The target was a nuclear transport factor 2 family protein from Pseudonocardiaceae.

Target sequence: MTGPDAVSVLAGFYDSYRSRNWSELAERTGPDAVWRQAASLPWAGEWKGADGFAAMMARIAECATLTVTGNRSTALGADGVLVEVDATFTARTSGRSLDTRVLELYRVRDGLVDGADAFYLDTHALAGLLAESAGPR

Starting antibody Fv (VH and VL, each numbered sequentially along its chain): VH: QVQLQQPGTELVKPGASVKLSCKASGYIFTKIPIHWVKQRPGQGLEWIGHIDPESGETNYNEKFKRMATLTVDKSSSTAYMQLSSLTSEDSAVYYCARGFSKESKGLAYWGQGTSVTVSS VL: EIQMTQTTSSLSASLGDRVTISCRASQDIDLALNWYQQKPDGTVKLLIYYAPLEDSGVPSRFSGSGSGTDYSLTISNLEQEDIATYFCQQGDSYPWTFGGGTKLEIK

Co-folded model of the target and the binder:
Amino acid sequence: MTGPDAVSVLAGFYDSYRSRNWSELAERTGPDAVWRQAASLPWAGEWKGADGFAAMMARIAECATLTVTGNRSTALGADGVLVEVDATFTARTSGRSLDTRVLELYRVRDGLVDGADAFYLDTHALAGLLAESAGPR
Amino acid sequence: QVQLQQPGTELVKPGASVKLSCKASGYIFTKIPIHWVKQRPGQGLEWIGHIDPESGETNYNEKFKRMATLTVDKSSSTAYMQLSSLTSEDSAVYYCARGFSKESKGLAYWGQGTSVTVSS
Amino acid sequence: EIQMTQTTSSLSASLGDRVTISCRASQDIDLALNWYQQKPDGTVKLLIYYAPLEDSGVPSRFSGSGSGTDYSLTISNLEQEDIATYFCQQGDSYPWTFGGGTKLEIK
């Protein structure tokens, strides 16, 4: 018998984040977990551990409001989850929005979330949105 | 339920030492560092340092390094802070606290604090 | 060592008001700014973790904002239970340091 399936492990992680239960989120996160983000975005780079995940989300929130309009999770064998996210990013500087899609390849190891790599449908459009000024002058 | 239990009061003579306790429950004690924080009456909070209960490794605020010693007893899930050579400036409430995780940058759970009074 | 400054040491407001408490760091702390509530009985509670994150498991009337060196805590629709002293704290580098606190009173 294998351990808990990867999709349910990730669901527990996301439930912890949604409720801002940071202690539970940390308990569901692997000690060497890493989130990797696209290099052209303000939240680029590697974000390590549960604290790194929180810091990454804080950096995104500094730039934009993220509204998830849909998501689907698909198991990739025993140790992976593909998350397909339909999202609207609203830039805080301009108030303008971009509807887009993000793929997240999550890793699950020993019943814990081990991080994810994020792939954006159009990083150029998103980076452009985030660079826009609120208006003239 | 994460809890950090501290005794309420300690009365100490100038020049003496005191050993403050912080008994942890509701989680695996060795996974998450214990921090200590000082608050003088009517004043702000000062970070003293932390200890990793697994390894015993410590990190001190330089201001407190010569008078505070952090230890743990893994078998009783208890952290200790010994304060030595006390003066009236050391009369304060002393909190123990822990973060969400080993790598946390904040303190999610706090003890009730121990009020230490250094009598003249 | 990073100095944290809360220029307002006490604040008086009415029930239902919105108040904003400011905190300034002596250098960029890269969003590693937390807010704590200390009740009159000495009980301390973490309210906001990483200052720009909207609303946590804490009542929605508390929100944090800011970046770089300048941060704030906003409390909307003040309630009697919000009587407390509010502290900011940077977690960017050791030693961790706290602001001097802002004591909130309801008149």

All structures, and the effect of every change, were predicted computationally rather than measured.

## Trial 1: VL L31Y and VL Y49E

VL L31Y in CDR-L1, combined with the framework change VL Y49E, greatly reduced predicted binding relative to the starting design, which remained the baseline. VL L31 had rested against target A58, R59 and E62, while VL Y49 had contacted target W22 and A54 and hydrogen-bonded to D51. The variant could not be placed reliably on the target. A glutamate near target D51 may have been repelled, or the tyrosine may have crowded the helix, but neither change was tested alone.

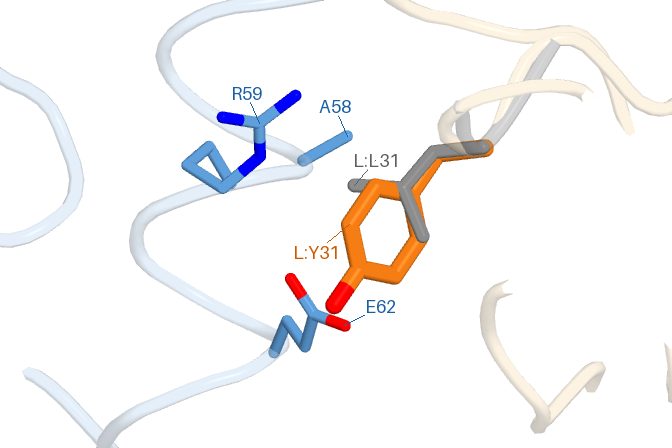
VL L31Y laid onto the earlier design's pose beside target A58, R59 and E62, with the old side chain gray, the new one orange and target residues blue. In every panel, a dashed line is a polar contact in that particular model; a bond that most other predictions lack is treated as absent in the text.

## Trial 2: VH F100W

With VH F100W in CDR-H3, predicted affinity fell, and the change was dropped. The phenylalanine had lain against target W22 and S23. Tryptophan kept both contacts and extended to target A26, A50 and D51, while VH K105 lost its contact with D51. Touching more of the target thus brought no benefit, possibly because the larger ring intruded on the lysine's place beside the acidic residue.

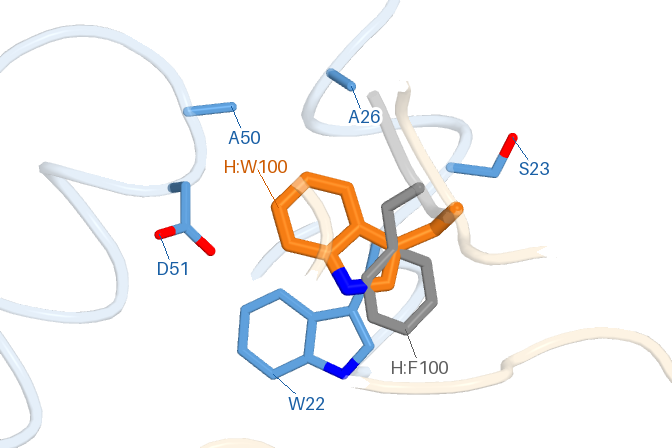
VH F100W with target W22, S23, A26, A50 and D51.

## Trial 3: VL Y49F

The framework change VL Y49F improved predicted binding and entered the baseline. Removing the hydroxyl eliminated a hydrogen bond to target D51, but the ring stayed against target W22 and A54. Elsewhere, VH R98 gained a hydrogen bond to target S23, and VH K105 lost contact with D51. The position appeared to be useful for its nonpolar ring, and the hydroxyl may have cost more to strip of water than its hydrogen bond returned.

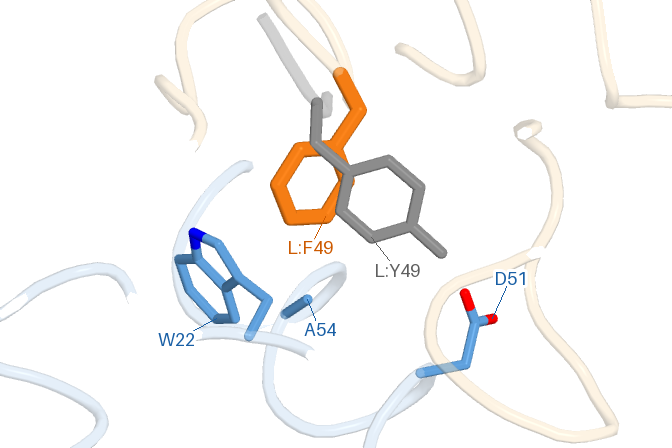
VL Y49F with target W22, D51 and A54.

## Trial 4: VL Y50N

Computed binding went down sharply with VL Y50N in CDR-L2, so the tyrosine stayed. It had hydrogen-bonded to target D51 and covered D51, A54, A55 and A58 along one helix. No dependable arrangement of the complex emerged for the variant. Asparagine can form hydrogen bonds, but it was probably too short and polar to cover this alanine-rich surface.

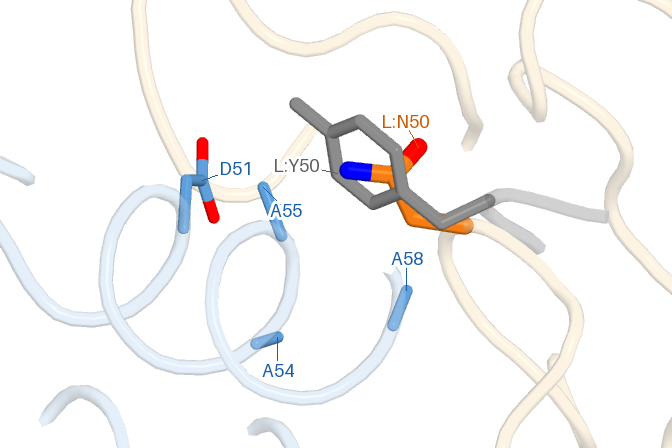
VL Y50N with target D51, A54, A55 and A58.

## Trial 5: VL S56R

VL S56R, also in CDR-L2, made the modelled interaction stronger and was carried forward. The serine had touched target R20 and shared a backbone-to-backbone hydrogen bond with it. Arginine preserved both interactions and also reached target N21. The gain plausibly came from a longer side chain lying across more of this target loop, since no new salt bridge appeared.

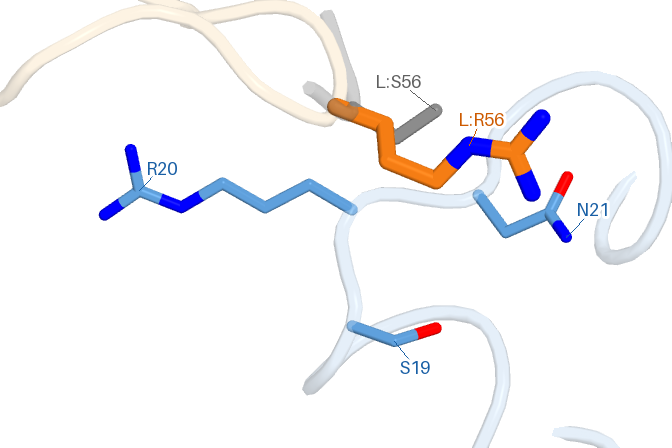
VL S56R with target S19, R20 and N21.

## Trial 6: VH F100L

Predicted affinity fell steeply after VH F100L, which was discarded. Where the phenylalanine had met target W22 and S23, leucine met W22 and A26. VL D55 gained contact with target W22 and a hydrogen bond to its backbone, but VL Y50, VL R56 and VL S67 lost their packing against target A58, R20 and E62, respectively. These scattered losses suggested that exchanging a flat ring for a branched side chain altered how the whole Fv sat on the target.

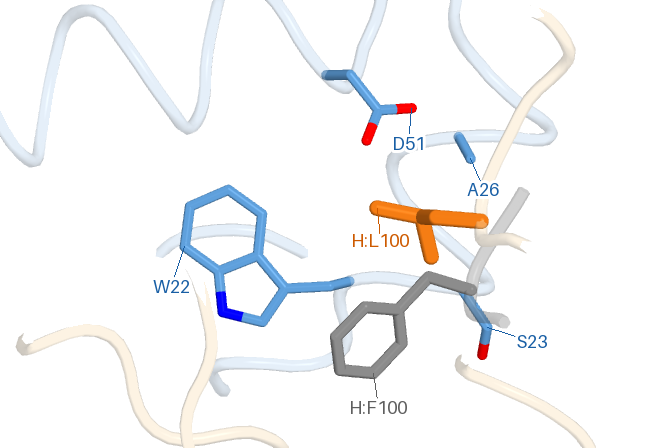
VH F100L with target W22, S23, A26 and D51.

## Trial 7: VH S101N

VH S101N in CDR-H3 left predicted binding essentially unchanged and was not adopted. The serine had only grazed target A26, whereas the larger asparagine settled against it. The neighbouring VH F100, however, lost contact with target S23, and the gain and loss may have cancelled.

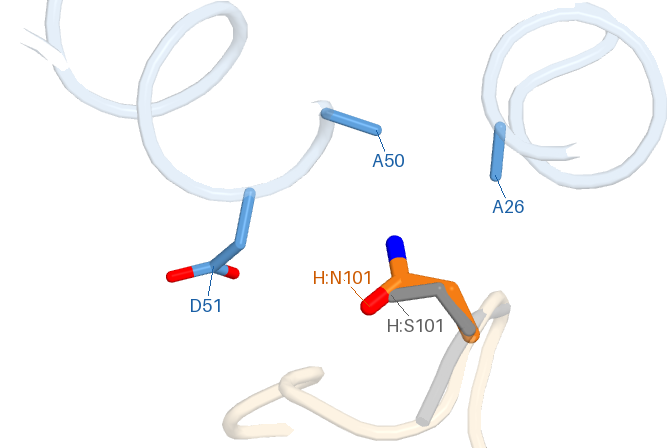
VH S101N with target A26, A50 and D51.

## Trial 8: VL Y50G

The modelled interaction became much weaker with VL Y50G, and the baseline stood. Glycine removed both the hydroxyl that had bonded to target D51 and the ring that had spanned D51, A54, A55 and A58. As with asparagine, the binder's placement was uncertain. The two substitutions together pointed to the tyrosine side chain as an anchor on this helix.

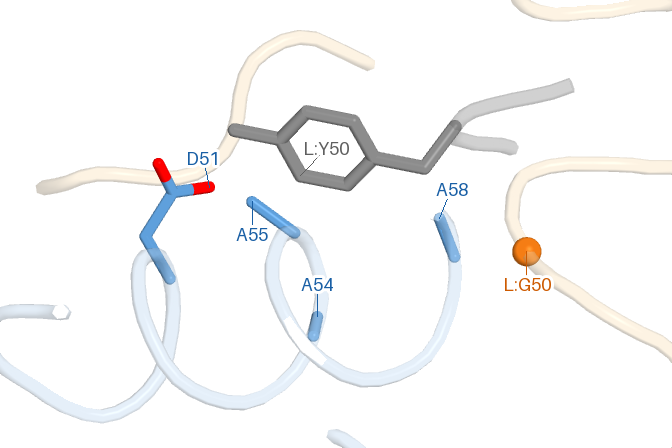
VL Y50G laid onto the earlier design's pose, with target D51, A54, A55 and A58.

## Trial 9: VH R98N

VH R98N, at the base of CDR-H3, reduced predicted binding and was set aside. In the baseline, the arginine made only marginal contact with target S23. Asparagine had no consistent contact with the target, and VH Y109 no longer rested against S23. The arginine may therefore have acted mostly indirectly, by supporting the shape of the loop.

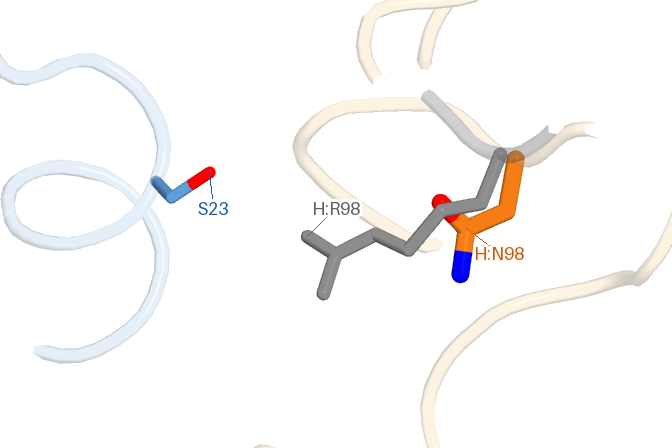
VH R98N with target S23.

## Trial 10: VH R98L and VL Y50G

Pairing VH R98L with VL Y50G sent computed binding far down, and neither change was kept. The variant lacked both the arginine near target S23 and the tyrosine on target D51, A54, A55 and A58, and its binding geometry could not be established. VL Y50G alone had already caused a large loss, so the trial said little about leucine at VH 98 beyond its failure to compensate.

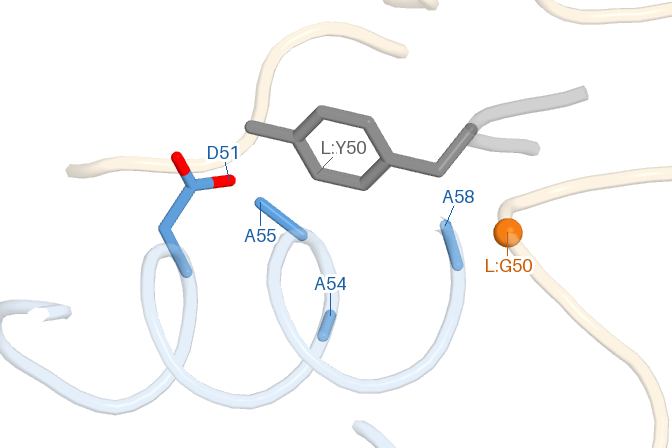
VL Y50G from the paired variant, laid onto the earlier design's pose with target D51, A54, A55 and A58.

## Trial 11: VH Y109D and VL D55Q

Predicted affinity held about level when VH Y109D in CDR-H3 was combined with VL D55Q in CDR-L2, and the baseline was retained. The tyrosine had leaned on target S23 and hydrogen-bonded to it, whereas the shorter aspartate scarcely reached it. At VL 55, both the old and new residues merely brushed target R20 and W22. The tyrosine's contacts seemed dispensable, although the two changes could have offset each other.

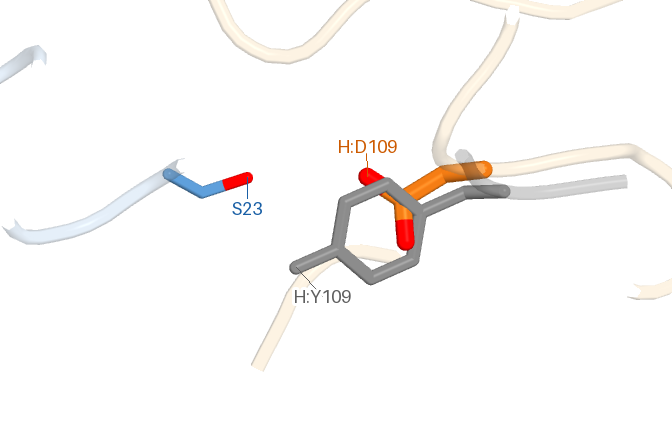
VH Y109D with target S23.

## Trial 12: VH F100H and VL P52W

With VH F100H in CDR-H3 and VL P52W in CDR-L2, predicted affinity rose, and both changes joined the baseline. Histidine kept the phenylalanine's contacts with target W22 and S23 and added hydrogen bonds to the backbone and side chain of S23. At VL 52, proline had touched target A58, while tryptophan instead covered A61 and E62 farther along the helix, as well as R92 in a target loop. VL R56 stopped packing against target R20.

Histidine offered a flat ring close to phenylalanine in size, with nitrogens suited to a serine partner. Tryptophan offered a broad face for the alanine and for the nonpolar stems of the two charged residues. Either or both could have produced the gain, as no variant separated them.

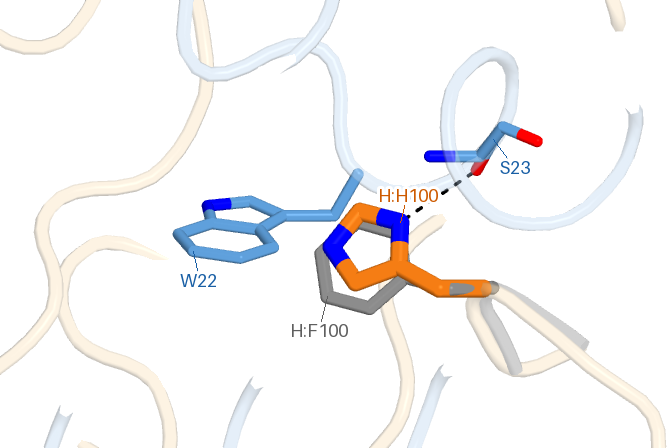
VH F100H with target W22 and S23.

## Trial 13: VH S104L

VH S104L in CDR-H3 made no appreciable difference to computed binding and was not carried forward. The serine had hardly reached target D51, while leucine lay against target W22, A50 and D51. Salt bridges appeared from VH K105 to target D51 and from VL E54 to target R20, and VH H100 gained a backbone hydrogen bond to target S23. The only loss was the packing of VH Y109 against S23. The contacts did not explain why this richer interface fared no better.

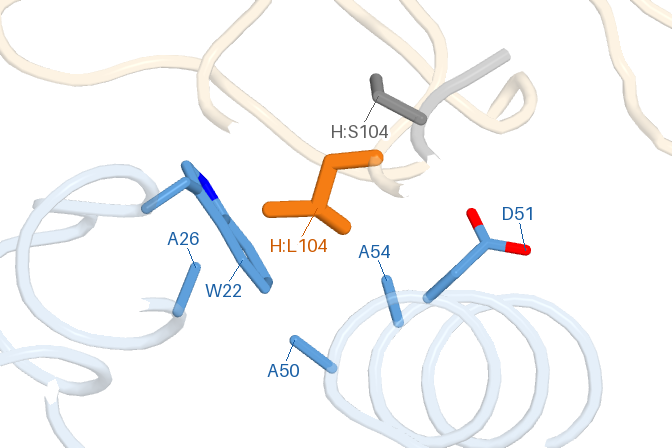
VH S104L with target W22, A26, A50, D51 and A54.

## Trial 14: VL R56Y

After VL R56Y, the modelled interaction was about as strong as before, and arginine was kept. Tyrosine preserved the backbone hydrogen bond with target R20 and the contact with N21, and it restored packing against R20. That a neutral residue matched arginine suggested that the earlier advantage over serine came from reaching N21, with little need for positive charge.

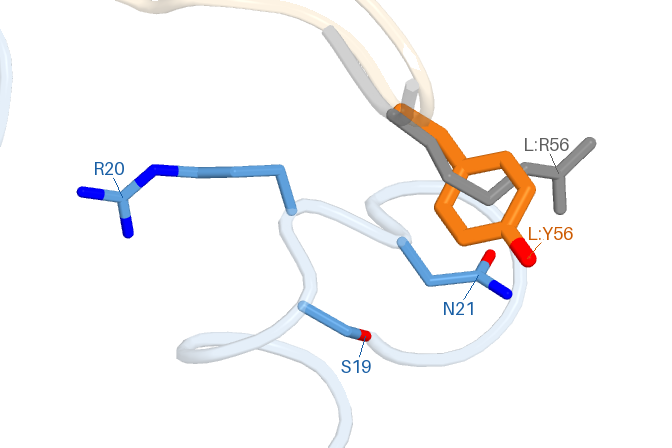
VL R56Y with target S19, R20 and N21.

## Trial 15: VL E54L

Predicted binding was effectively unchanged by VL E54L in CDR-L2, and the glutamate remained. It had formed a salt bridge with target R92 in the starting design, but in the baseline it lay against target R20 and hydrogen-bonded through its backbone to W22. Leucine reproduced both of these interactions, and VL R56 regained its packing against R20. Neither interaction appeared to require a carboxylate, which would account for the tolerance.

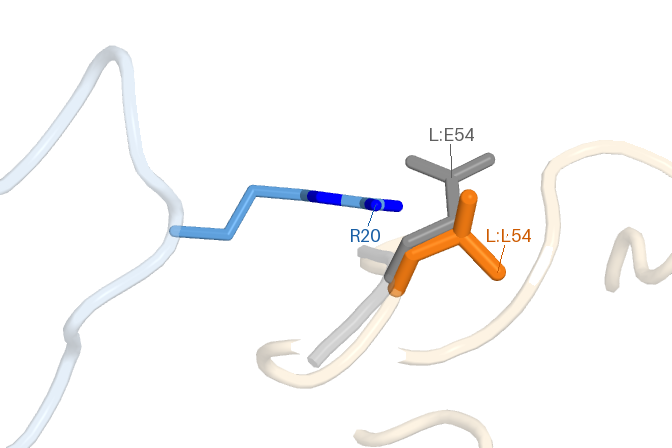
VL E54L with target R20.

## Final design

The best design overall came from trial 12 and carried VH F100H, VL Y49F, VL P52W and VL S56R. Its predicted binding was greatly improved over the start, and its interface was modelled with confidence.

Final sequences: VH: QVQLQQPGTELVKPGASVKLSCKASGYIFTKIPIHWVKQRPGQGLEWIGHIDPESGETNYNEKFKRMATLTVDKSSSTAYMQLSSLTSEDSAVYYCARGHSKESKGLAYWGQGTSVTVSS VL: EIQMTQTTSSLSASLGDRVTISCRASQDIDLALNWYQQKPDGTVKLLIFYAWLEDRGVPSRFSGSGSGTDYSLTISNLEQEDIATYFCQQGDSYPWTFGGGTKLEIK

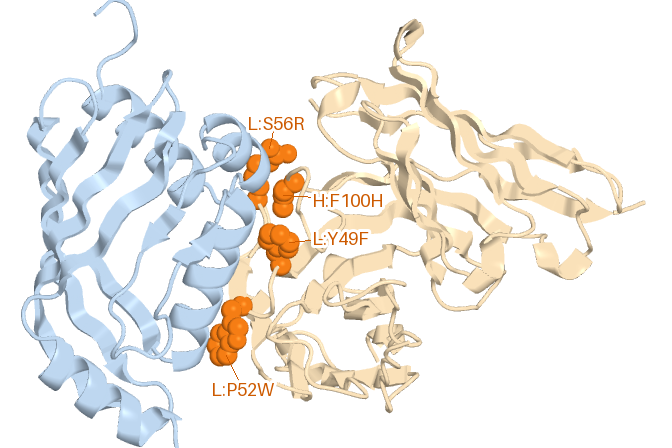
The whole final complex, with the target pale blue, the binder pale orange and side chains that differ from the start as orange spheres.

## What the predictions favored

The predictions favored aromatic and nonpolar coverage of the alanine-rich target helix from D51 to E62. Tyrosine at VL 50 was the clearest requirement, combining a ring over the alanines with a hydrogen bond to target D51. Phenylalanine was preferred to tyrosine at VL 49, and VL L31, VL L53 and VL W52 extended the covered surface, although the tryptophan was tested only alongside VH H100. At the polar edge, VL D30 formed a salt bridge with target R59 and VL S67 hydrogen-bonded to target E62; neither was varied.

On the second patch, target R20 to S23, the predictions favored a single aromatic ring at VH 100, either phenylalanine or the final design's histidine. They also favored a side chain at VL 56 long enough to reach target N21, such as arginine or tyrosine, and arginine over asparagine at VH 98. Backbone hydrogen bonds from VL 54, VL 56 and VL 58 further held this patch.

The changes to avoid were small replacements for VL Y50, leucine or tryptophan at VH 100, and the combination of VL L31Y with VL Y49E. Added contacts alone, as at VH 101 and VH 104, were not expected to enhance affinity.